# Fitting a nanobody to a CNP1-like family protein

How do you cover an exposed hydrophobic surface while satisfying the charges around it? This site on a CNP1-like family protein from Tepidimonas posed that problem, with aliphatic and aromatic side chains on its strands and acidic and basic groups nearby.

Target: MPFVVSVNSQLRFGVDPASVTLGPDGVIRYVIVAQSASGALNAWYEGLRCTTAQVKTYAHWNPGPPGEWRPNPGAEWRNLGGEFASRPAVALARNGFCDGPTPNGRPADMLRALRVGKPER

Starting nanobody: QVQLQESGGGLVQPGGSLRLSCAASGRTSGTLSMSWFRQAPGKEREFVAVAFSFGGLTFYADSVQGRFTVSRDDAKNTVYLQMNSLKPEDTAVYYCAISLPITDDEIVRYWGQGTQVTVSA

Predicted starting complex, target first:
């Protein structure tokens, strides 16, 4: 499902709807995919905490052969407002995944909210 | 906890087409990616294609780029591989794979039993 991160970005962003979960720990987990204008693909697996406004990157997709997820052990939680924050995570938090300091319902509710924020034309 | 069932393999002439299907059942919530691999006799298993459900974004091995198309139907938990312009070199057992997070630091890849594709004059 595509979503807007920046109007001037050369990258197209999407969240994989099948990947979205809300854990009992209150963390929203999901896969983001970014594609450049040239077709280069990046994908990573993140967790978002609405209560603390933090994001953590759990793994990256390795686009080279043999094509695999590489975990990022020892990754740290980062503030959404920080200099090195995930800009896609900020967009998701603002536009459907968070209702202020709380998760916006269940994954289906979050995705519906994100979808409604898009032009339907 | 996840079962994968491939179908659609068979014998086909060079230049022909086949469509493989892989249905996933069991615990598929939080799926990171679905992909196809193949193994020819006496060779190592190799990556063929990966599908992310975002906007039809896909990645292909160079050997199949432009001939094969991977797609997903998330409502059916099914991934497809449309194989066109088949060559004898495409003869292999084709495996479906699904990647799921077990913990924040661990991602497991589950495999189907495989389906045989034979391209022969």
């Amino acid at each position: 499902m595509p979503f807007v991160v920046s109007v001037n970005s050369q990258l197209r962003f999407g969240v994989d709807p099948a990947s979205v979960t809300l854990g009992p720990d209150g963390v929203i987990r999901y896969v983001i995919v970014a594609q450049s204008a040239s077709g280069a693909l990046n994908a990573w697996y993140e967790g978002l905490r609405c209560t603390t406004a933090q994001v953590k990157t759990y793994a990256h997709w390795n686009p080279g052969p043999p094509g695999e997820w590489r975990p990022n052990p020892g990754a740290e939680w980062r503030n959404l407002g920080g200099e090195f924050a995930s800009r896609p995570a900020v967009a998701l938090a603002r536009n459907g995944f968070c209702d202020g300091p709380t998760p916006n319902g269940r994954p289906a509710d979050m995705l519906r909210a994100l979808r409604v924020g898009k032009p339907e034309r | 906890q996840v079962q994968l069932q491939e179908s659609g393999g068979g014998l086909v002439q060079p230049g022909g087409s086949l469509r493989l299907s892989c249905a996933a059942s069991g615990r598929t919530s939080g799926t990171l990616s679905m992909s196809w691999f193949r193994q020819a006799p006496g060779k190592e298993r190799e990556f063929v294609a990966v599908a992310f459900s975002f906007g039809g974004l896909t990645f292909y091995a160079d050997s199949v780029q432009g001939r094969f198309t991977v797609s997903r139907d998330d409502a059916k938990n099914t991934v497809y591989l449309q194989m066109n312009s088949l060559k004898p070199e495409d003869t292999a057992v084709y495996y479906c794979a699904i990647s799921l997070p077990i913990t924040d630091d661990e991602i497991v890849r589950y495999w189907g039993q495989g389906t045989q594709v034979t391209v022969s004059a």

Every complex described here was modelled, and every binding outcome was predicted rather than measured. Numbering runs sequentially along each chain, without an antibody scheme. Each variant was made from the reference, the best design so far. Changed residues always belong to the binder, and the residues they touch to the target.

## 1. Phe52 to Leu, Ile107 to Leu

Phe52, in CDR2, lay against target Val31, Val33, Leu41, Ala43, Trp61 and Trp69, while Ile107, in CDR3, touched Trp69. With leucine at both positions, the binder was expected to bind much less tightly. No reliable pose emerged. Leucine may be too small to replace the ring, although either change could have contributed.

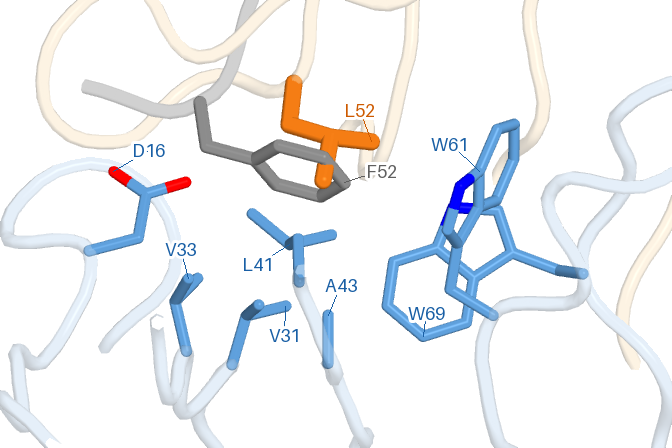
Phe52 to Leu near target Val31, Trp61 and Trp69, with the old side chain gray, the new one orange and target residues blue. Here and below, any dashes link polar atoms that lie close in one sampled model; the text goes by what most predictions agree on, which may be fewer bonds.

## 2. Gly30 to Leu, Ser53 to Phe

Gly30, in CDR1, formed a backbone hydrogen bond with target Ala18, and Ser53, in CDR2, hydrogen-bonded to Asp16. Against the reference, the changes lowered predicted affinity. Leu30 rested on Ser19, and Phe53 only grazed Asp16. The added bulk probably could not repay the lost hydrogen bonds.

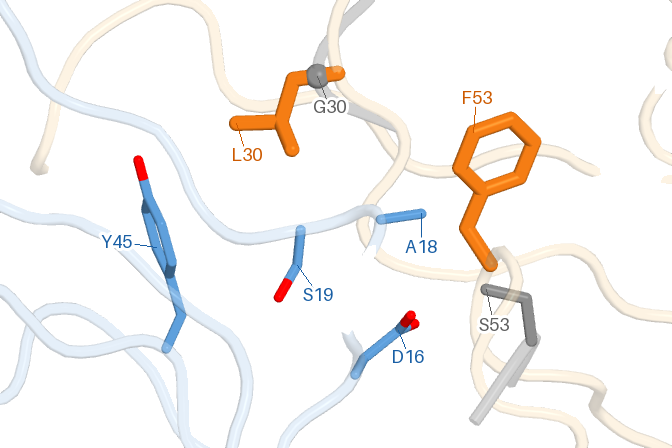
Gly30 to Leu and Ser53 to Phe near target Asp16, Ala18 and Ser19, with the old binder overlaid on the new pose.

## 3. Leu32 to Asn, Asp104 to Val

Leu32, in CDR1, nestled against target Val31, Tyr45 and Trp69. Asp104, in CDR3, formed a salt bridge with Arg29 and touched Tyr58. This variant was predicted to fall far short of the reference and could not be placed with confidence. A polar amide among hydrophobic neighbours and a missing charge pair were both plausible causes.

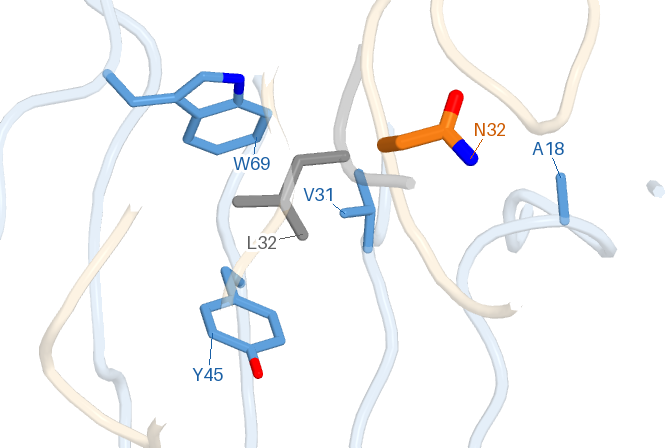
Leu32 to Asn, overlaid on the earlier pose, near target Val31, Tyr45 and Trp69.

## 4. Leu32 to Ile, Leu57 to Tyr

Leu32 touched target Val31, Tyr45 and Trp69, and Leu57, in CDR2, covered Val33 and Leu41. With both replaced, modelled binding was comparable, and the reference stayed. Ile32 kept the same partners, while Tyr57 added Gly14. Binder Arg109 gained a salt bridge to target Glu68, perhaps offsetting lost hydrogen bonds to Ala18 and Asp16.

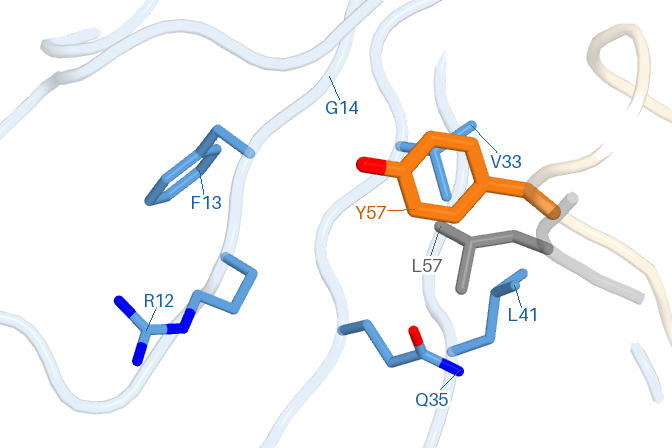
Leu57 to Tyr near target Gly14, Val33 and Leu41.

## 5. Phe54 to Trp, Asp104 to Glu

Phe54, in CDR2, contacted target Met1, Pro2, Phe13, Gly14 and Val33, and Asp104 paired with Arg29. The computed consequence for complex formation was essentially no difference, so neither change was kept. Trp54 covered the same residues. Glu104 added a salt bridge to Lys56 but approached Asp25, so attraction and repulsion may have cancelled.

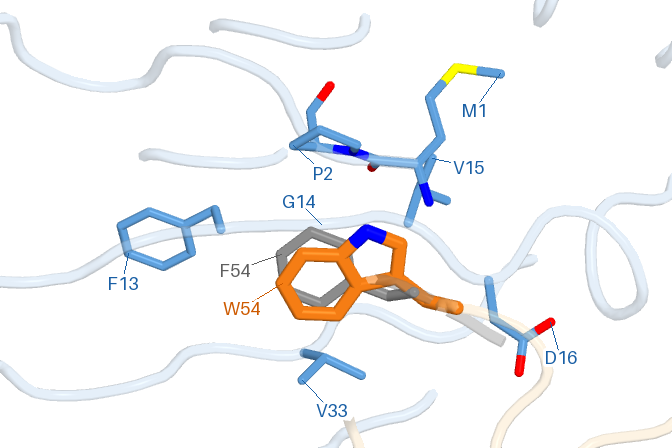
Phe54 to Trp near target Pro2, Phe13 and Val33.

## 6. Leu57 to Ile, Ile102 to Arg

Leu57 lay on target Val33 and Leu41, whereas Ile102, in CDR3, had no lasting partner. The model estimated that the changes boosted binding, and this variant became the reference. Ile57 kept both contacts, Arg102 made no stable ones, and binder Arg109 paired with target Glu68. That bridge had also appeared in variant 4, so the contacts did not readily explain the gain.

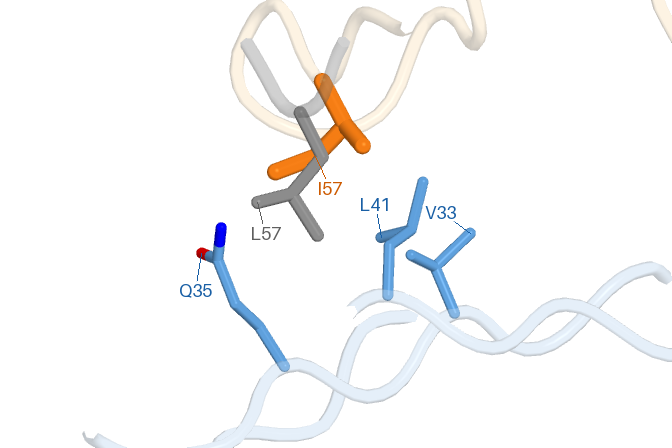
Leu57 to Ile near target Val33, Gln35 and Leu41.

## 7. Pro101 to Lys, Ile107 to Val

In CDR3, Pro101 touched target Tyr45, and Ile107 touched Trp69. With these changes, much weaker binding was expected. Lys101 added a hydrogen bond to Thr21, and Val107 added Tyr45 and Ala59. However, binder Gly30, Phe47 and Phe52 lost target Ala18, Pro66 and Val33, respectively. Removing proline may have loosened the loop and shifted the binder.

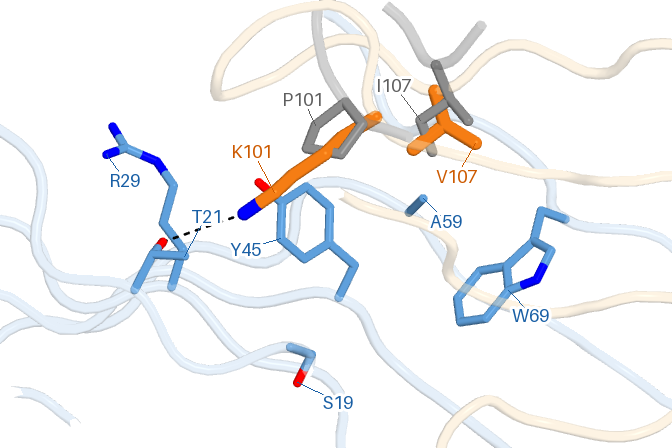
Pro101 to Lys and Ile107 to Val near target Thr21, Tyr45 and Trp69.

## 8. Leu32 to Val, Phe52 to Leu

Leu32 and Phe52 shared the hydrophobic patch around target Trp69. Relative to the reference, shrinking both sharply lowered predicted affinity. Val32 kept its partners, but Leu52 reached only Trp61. This suggested that the broad phenyl ring mattered for spanning the patch, though its effect was not isolated.

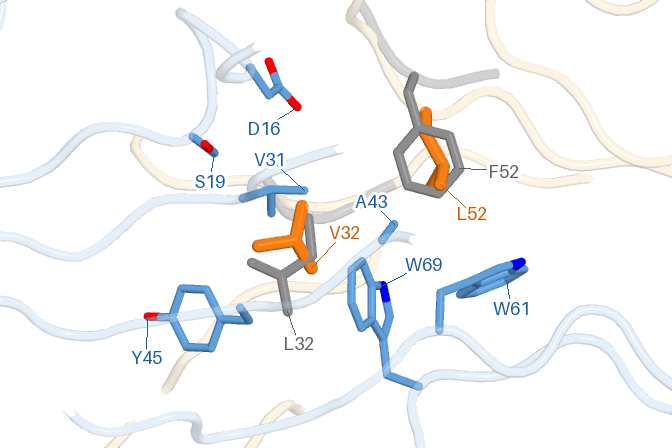
Leu32 to Val and Phe52 to Leu near target Val31, Tyr45, Trp61 and Trp69.

## 9. Phe52 to Asp, Arg109 to Gly

Phe52 lay against target Trp61, Trp69 and their aliphatic neighbours, and Arg109, in CDR3, paired with Glu68. The binder bearing both changes greatly underperformed the reference in the predictions, and its pose was uncertain. Burying a carboxylate was probably costly, and glycine could not form the salt bridge.

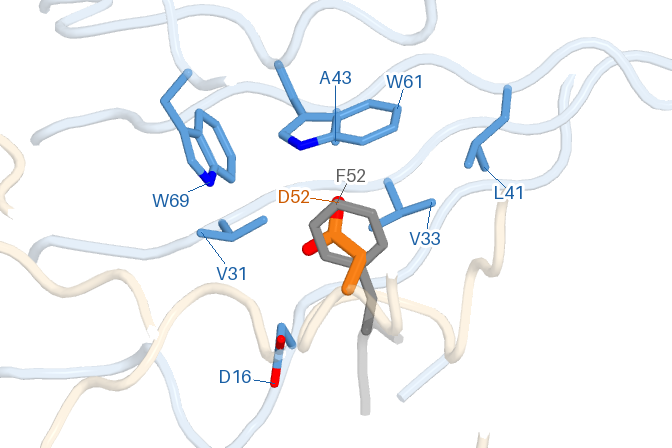
Phe52 to Asp, overlaid on the earlier pose, near target Val33, Trp61 and Trp69.

## 10. Gly30 to Asn, Thr31 to Ile

In CDR1, Gly30 hydrogen-bonded to target Ala18, and Thr31 brushed Ala18 and Ser19. With both changes made, binding was predicted to be far poorer. The new residues made only glancing contacts, the hydrogen bond disappeared, and binder Phe54 lost target Met1, Pro2 and Phe13. Together with variant 2, this hinted that glycine allowed a close backbone approach.

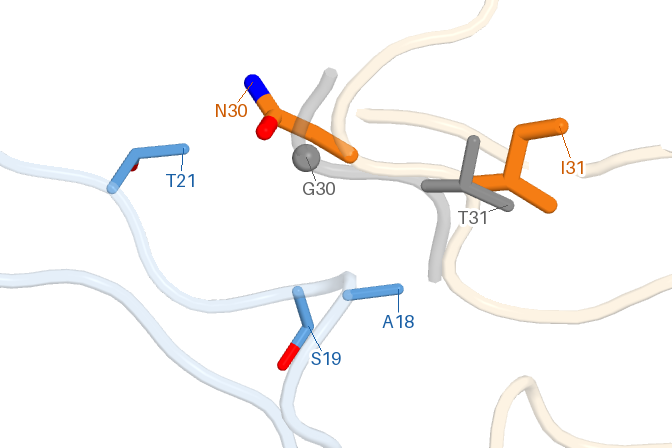
Gly30 to Asn and Thr31 to Ile near target Ala18, Ser19 and Thr21.

## 11. Phe52 to Tyr, Ile107 to Leu

Phe52 spanned the hydrophobic patch and shared target Trp69 with Ile107. The computed consequence was a large loss of binding, with no dependable pose. Tyrosine's hydroxyl may have lacked room or a partner, but Leu107, also present in variant 1, remained a suspect.

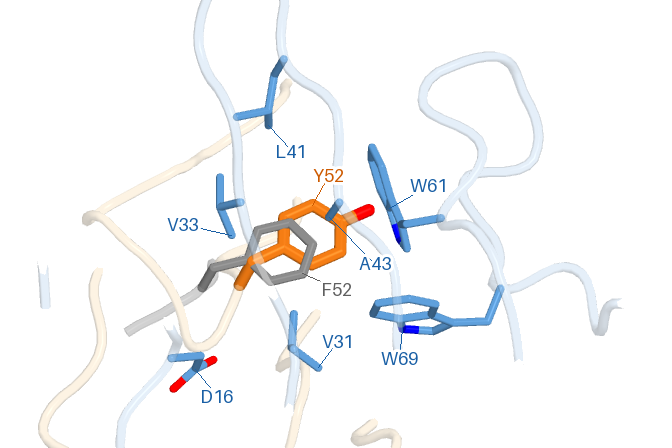
Phe52 to Tyr, overlaid on the earlier pose, near target Ala43, Trp61 and Trp69.

## 12. Leu32 to Trp, Ile107 to Tyr

Both original residues touched target Trp69, and Leu32 also met Val31 and Tyr45. The model estimated that the two aromatics greatly diminished binding. It found no convincing arrangement, possibly because the larger rings crowded an already filled space.

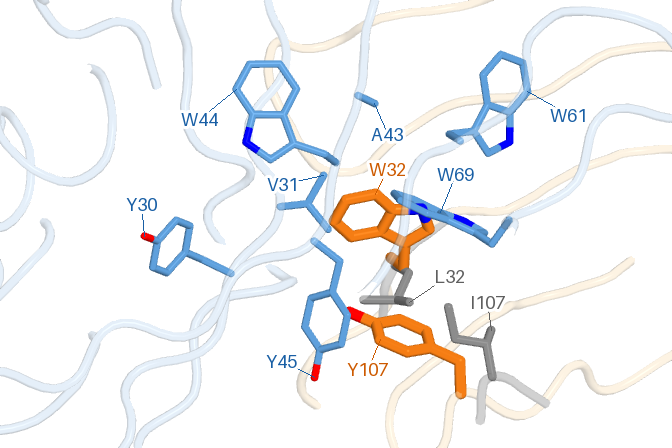
Leu32 to Trp and Ile107 to Tyr, overlaid on the earlier pose, near target Val31, Tyr45 and Trp69.

## 13. Leu32 to Val, Ser33 to Ala

Leu32 leaned on target Val31, Tyr45 and Trp69, while its CDR1 neighbour Ser33 hydrogen-bonded to Trp69. With both trimmed, the binder was expected to bind less tightly. Val32 retained its contacts, but Ala33 only skimmed Trp61 and Trp69, and the salt bridge to target Glu68 disappeared. Losing the serine hydroxyl plausibly contributed, as might valine's shorter reach.

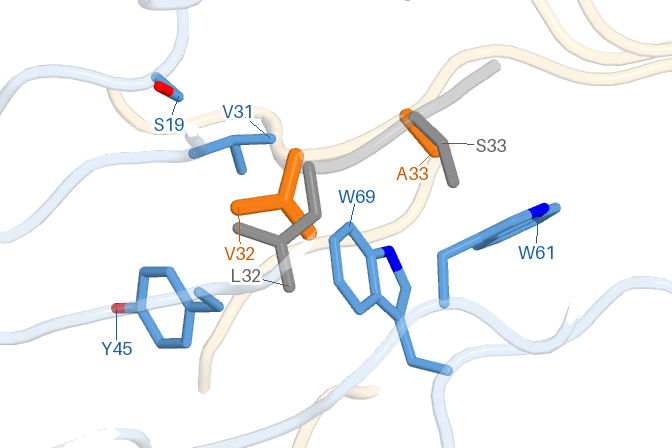
Leu32 to Val and Ser33 to Ala near target Tyr45, Trp61 and Trp69.

## 14. Gly55 to Glu, Ser99 to Asp

Gly55, in CDR2, had no consistent partner, and Ser99, in CDR3, lightly touched target Trp69. Compared with the reference, the changes raised predicted affinity, and both were carried forward. Glu55 formed a salt bridge with Arg12, and Asp99 settled against Trp69. Binder Ile107 and Asp105 took over contacts with target Tyr45 and Tyr58. The charge pair, the rearranged CDR3 or both may have helped.

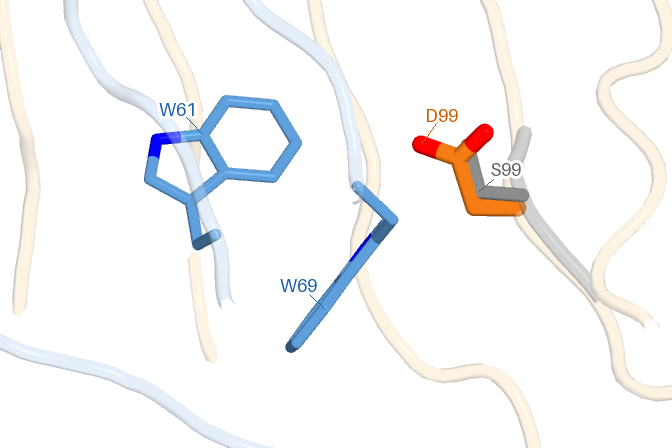
Ser99 to Asp near target Trp61 and Trp69.

## 15. Glu106 to Asp, Arg109 to Lys

In CDR3, Glu106 lacked a stable contact, and Arg109 now hydrogen-bonded to the backbone of target Gly67. This variant was predicted to outperform the reference and replaced it. Neither new residue held onto the target. Elsewhere, binder Phe47 and Phe52 regained target Pro66 and Leu41, and binder Phe54 gained a backbone hydrogen bond to target Asp16 as binder Ser53 lost one of its bonds there. The benefit was presumably indirect, and the contacts left its cause unclear.

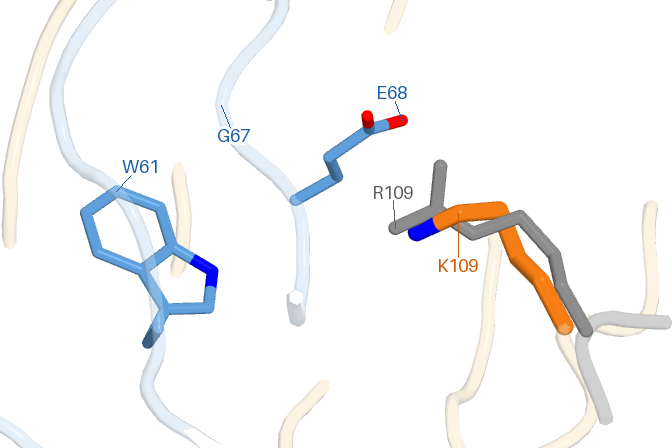
Arg109 to Lys near target Trp61, Gly67 and Glu68.

## What the site asks of a binder

Variant 15 was the best design overall, with predicted binding far better than at the start. It carried Leu57 to Ile, Ile102 to Arg, Gly55 to Glu, Ser99 to Asp, Glu106 to Asp and Arg109 to Lys.

Final nanobody: QVQLQESGGGLVQPGGSLRLSCAASGRTSGTLSMSWFRQAPGKEREFVAVAFSFEGITFYADSVQGRFTVSRDDAKNTVYLQMNSLKPEDTAVYYCAIDLPRTDDDIVKYWGQGTQVTVSA

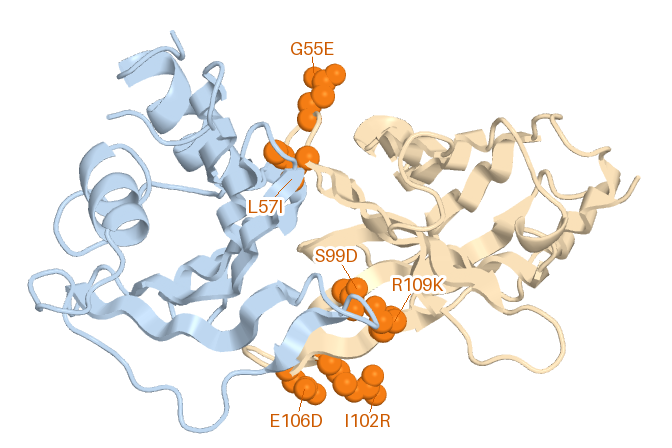
The final complex, with the target pale blue, the binder pale orange and side chains that differ from the start as orange spheres.

The predictions favored a closely fitted hydrophobic core, with binder Phe52, Leu32 and Ile107 around target Trp69 and binder Ser33 supplying a hydrogen bond. Binder Phe47, Val50 and Phe59 covered target Trp61. Alongside, an aromatic at binder position 54 and a hydrophobic residue at 57 suited the surface, and isoleucine appeared tolerable at 32.

Around this core, they favored glycine at binder position 30, serine at 53, and acidic residues at 55 and 99, although the salt bridge to target Arg12 was not evident in the final model. Acidic side chains at binder positions 104 and 105 suited the region of target Arg29 and Lys56.

Because changes came in pairs, these preferences remain inferences. The predictions argued against replacing binder Phe52 or Pro101, placing polar or very bulky residues at 32, reshaping Ile107, and trading hydrogen bonds at the rim for bulk.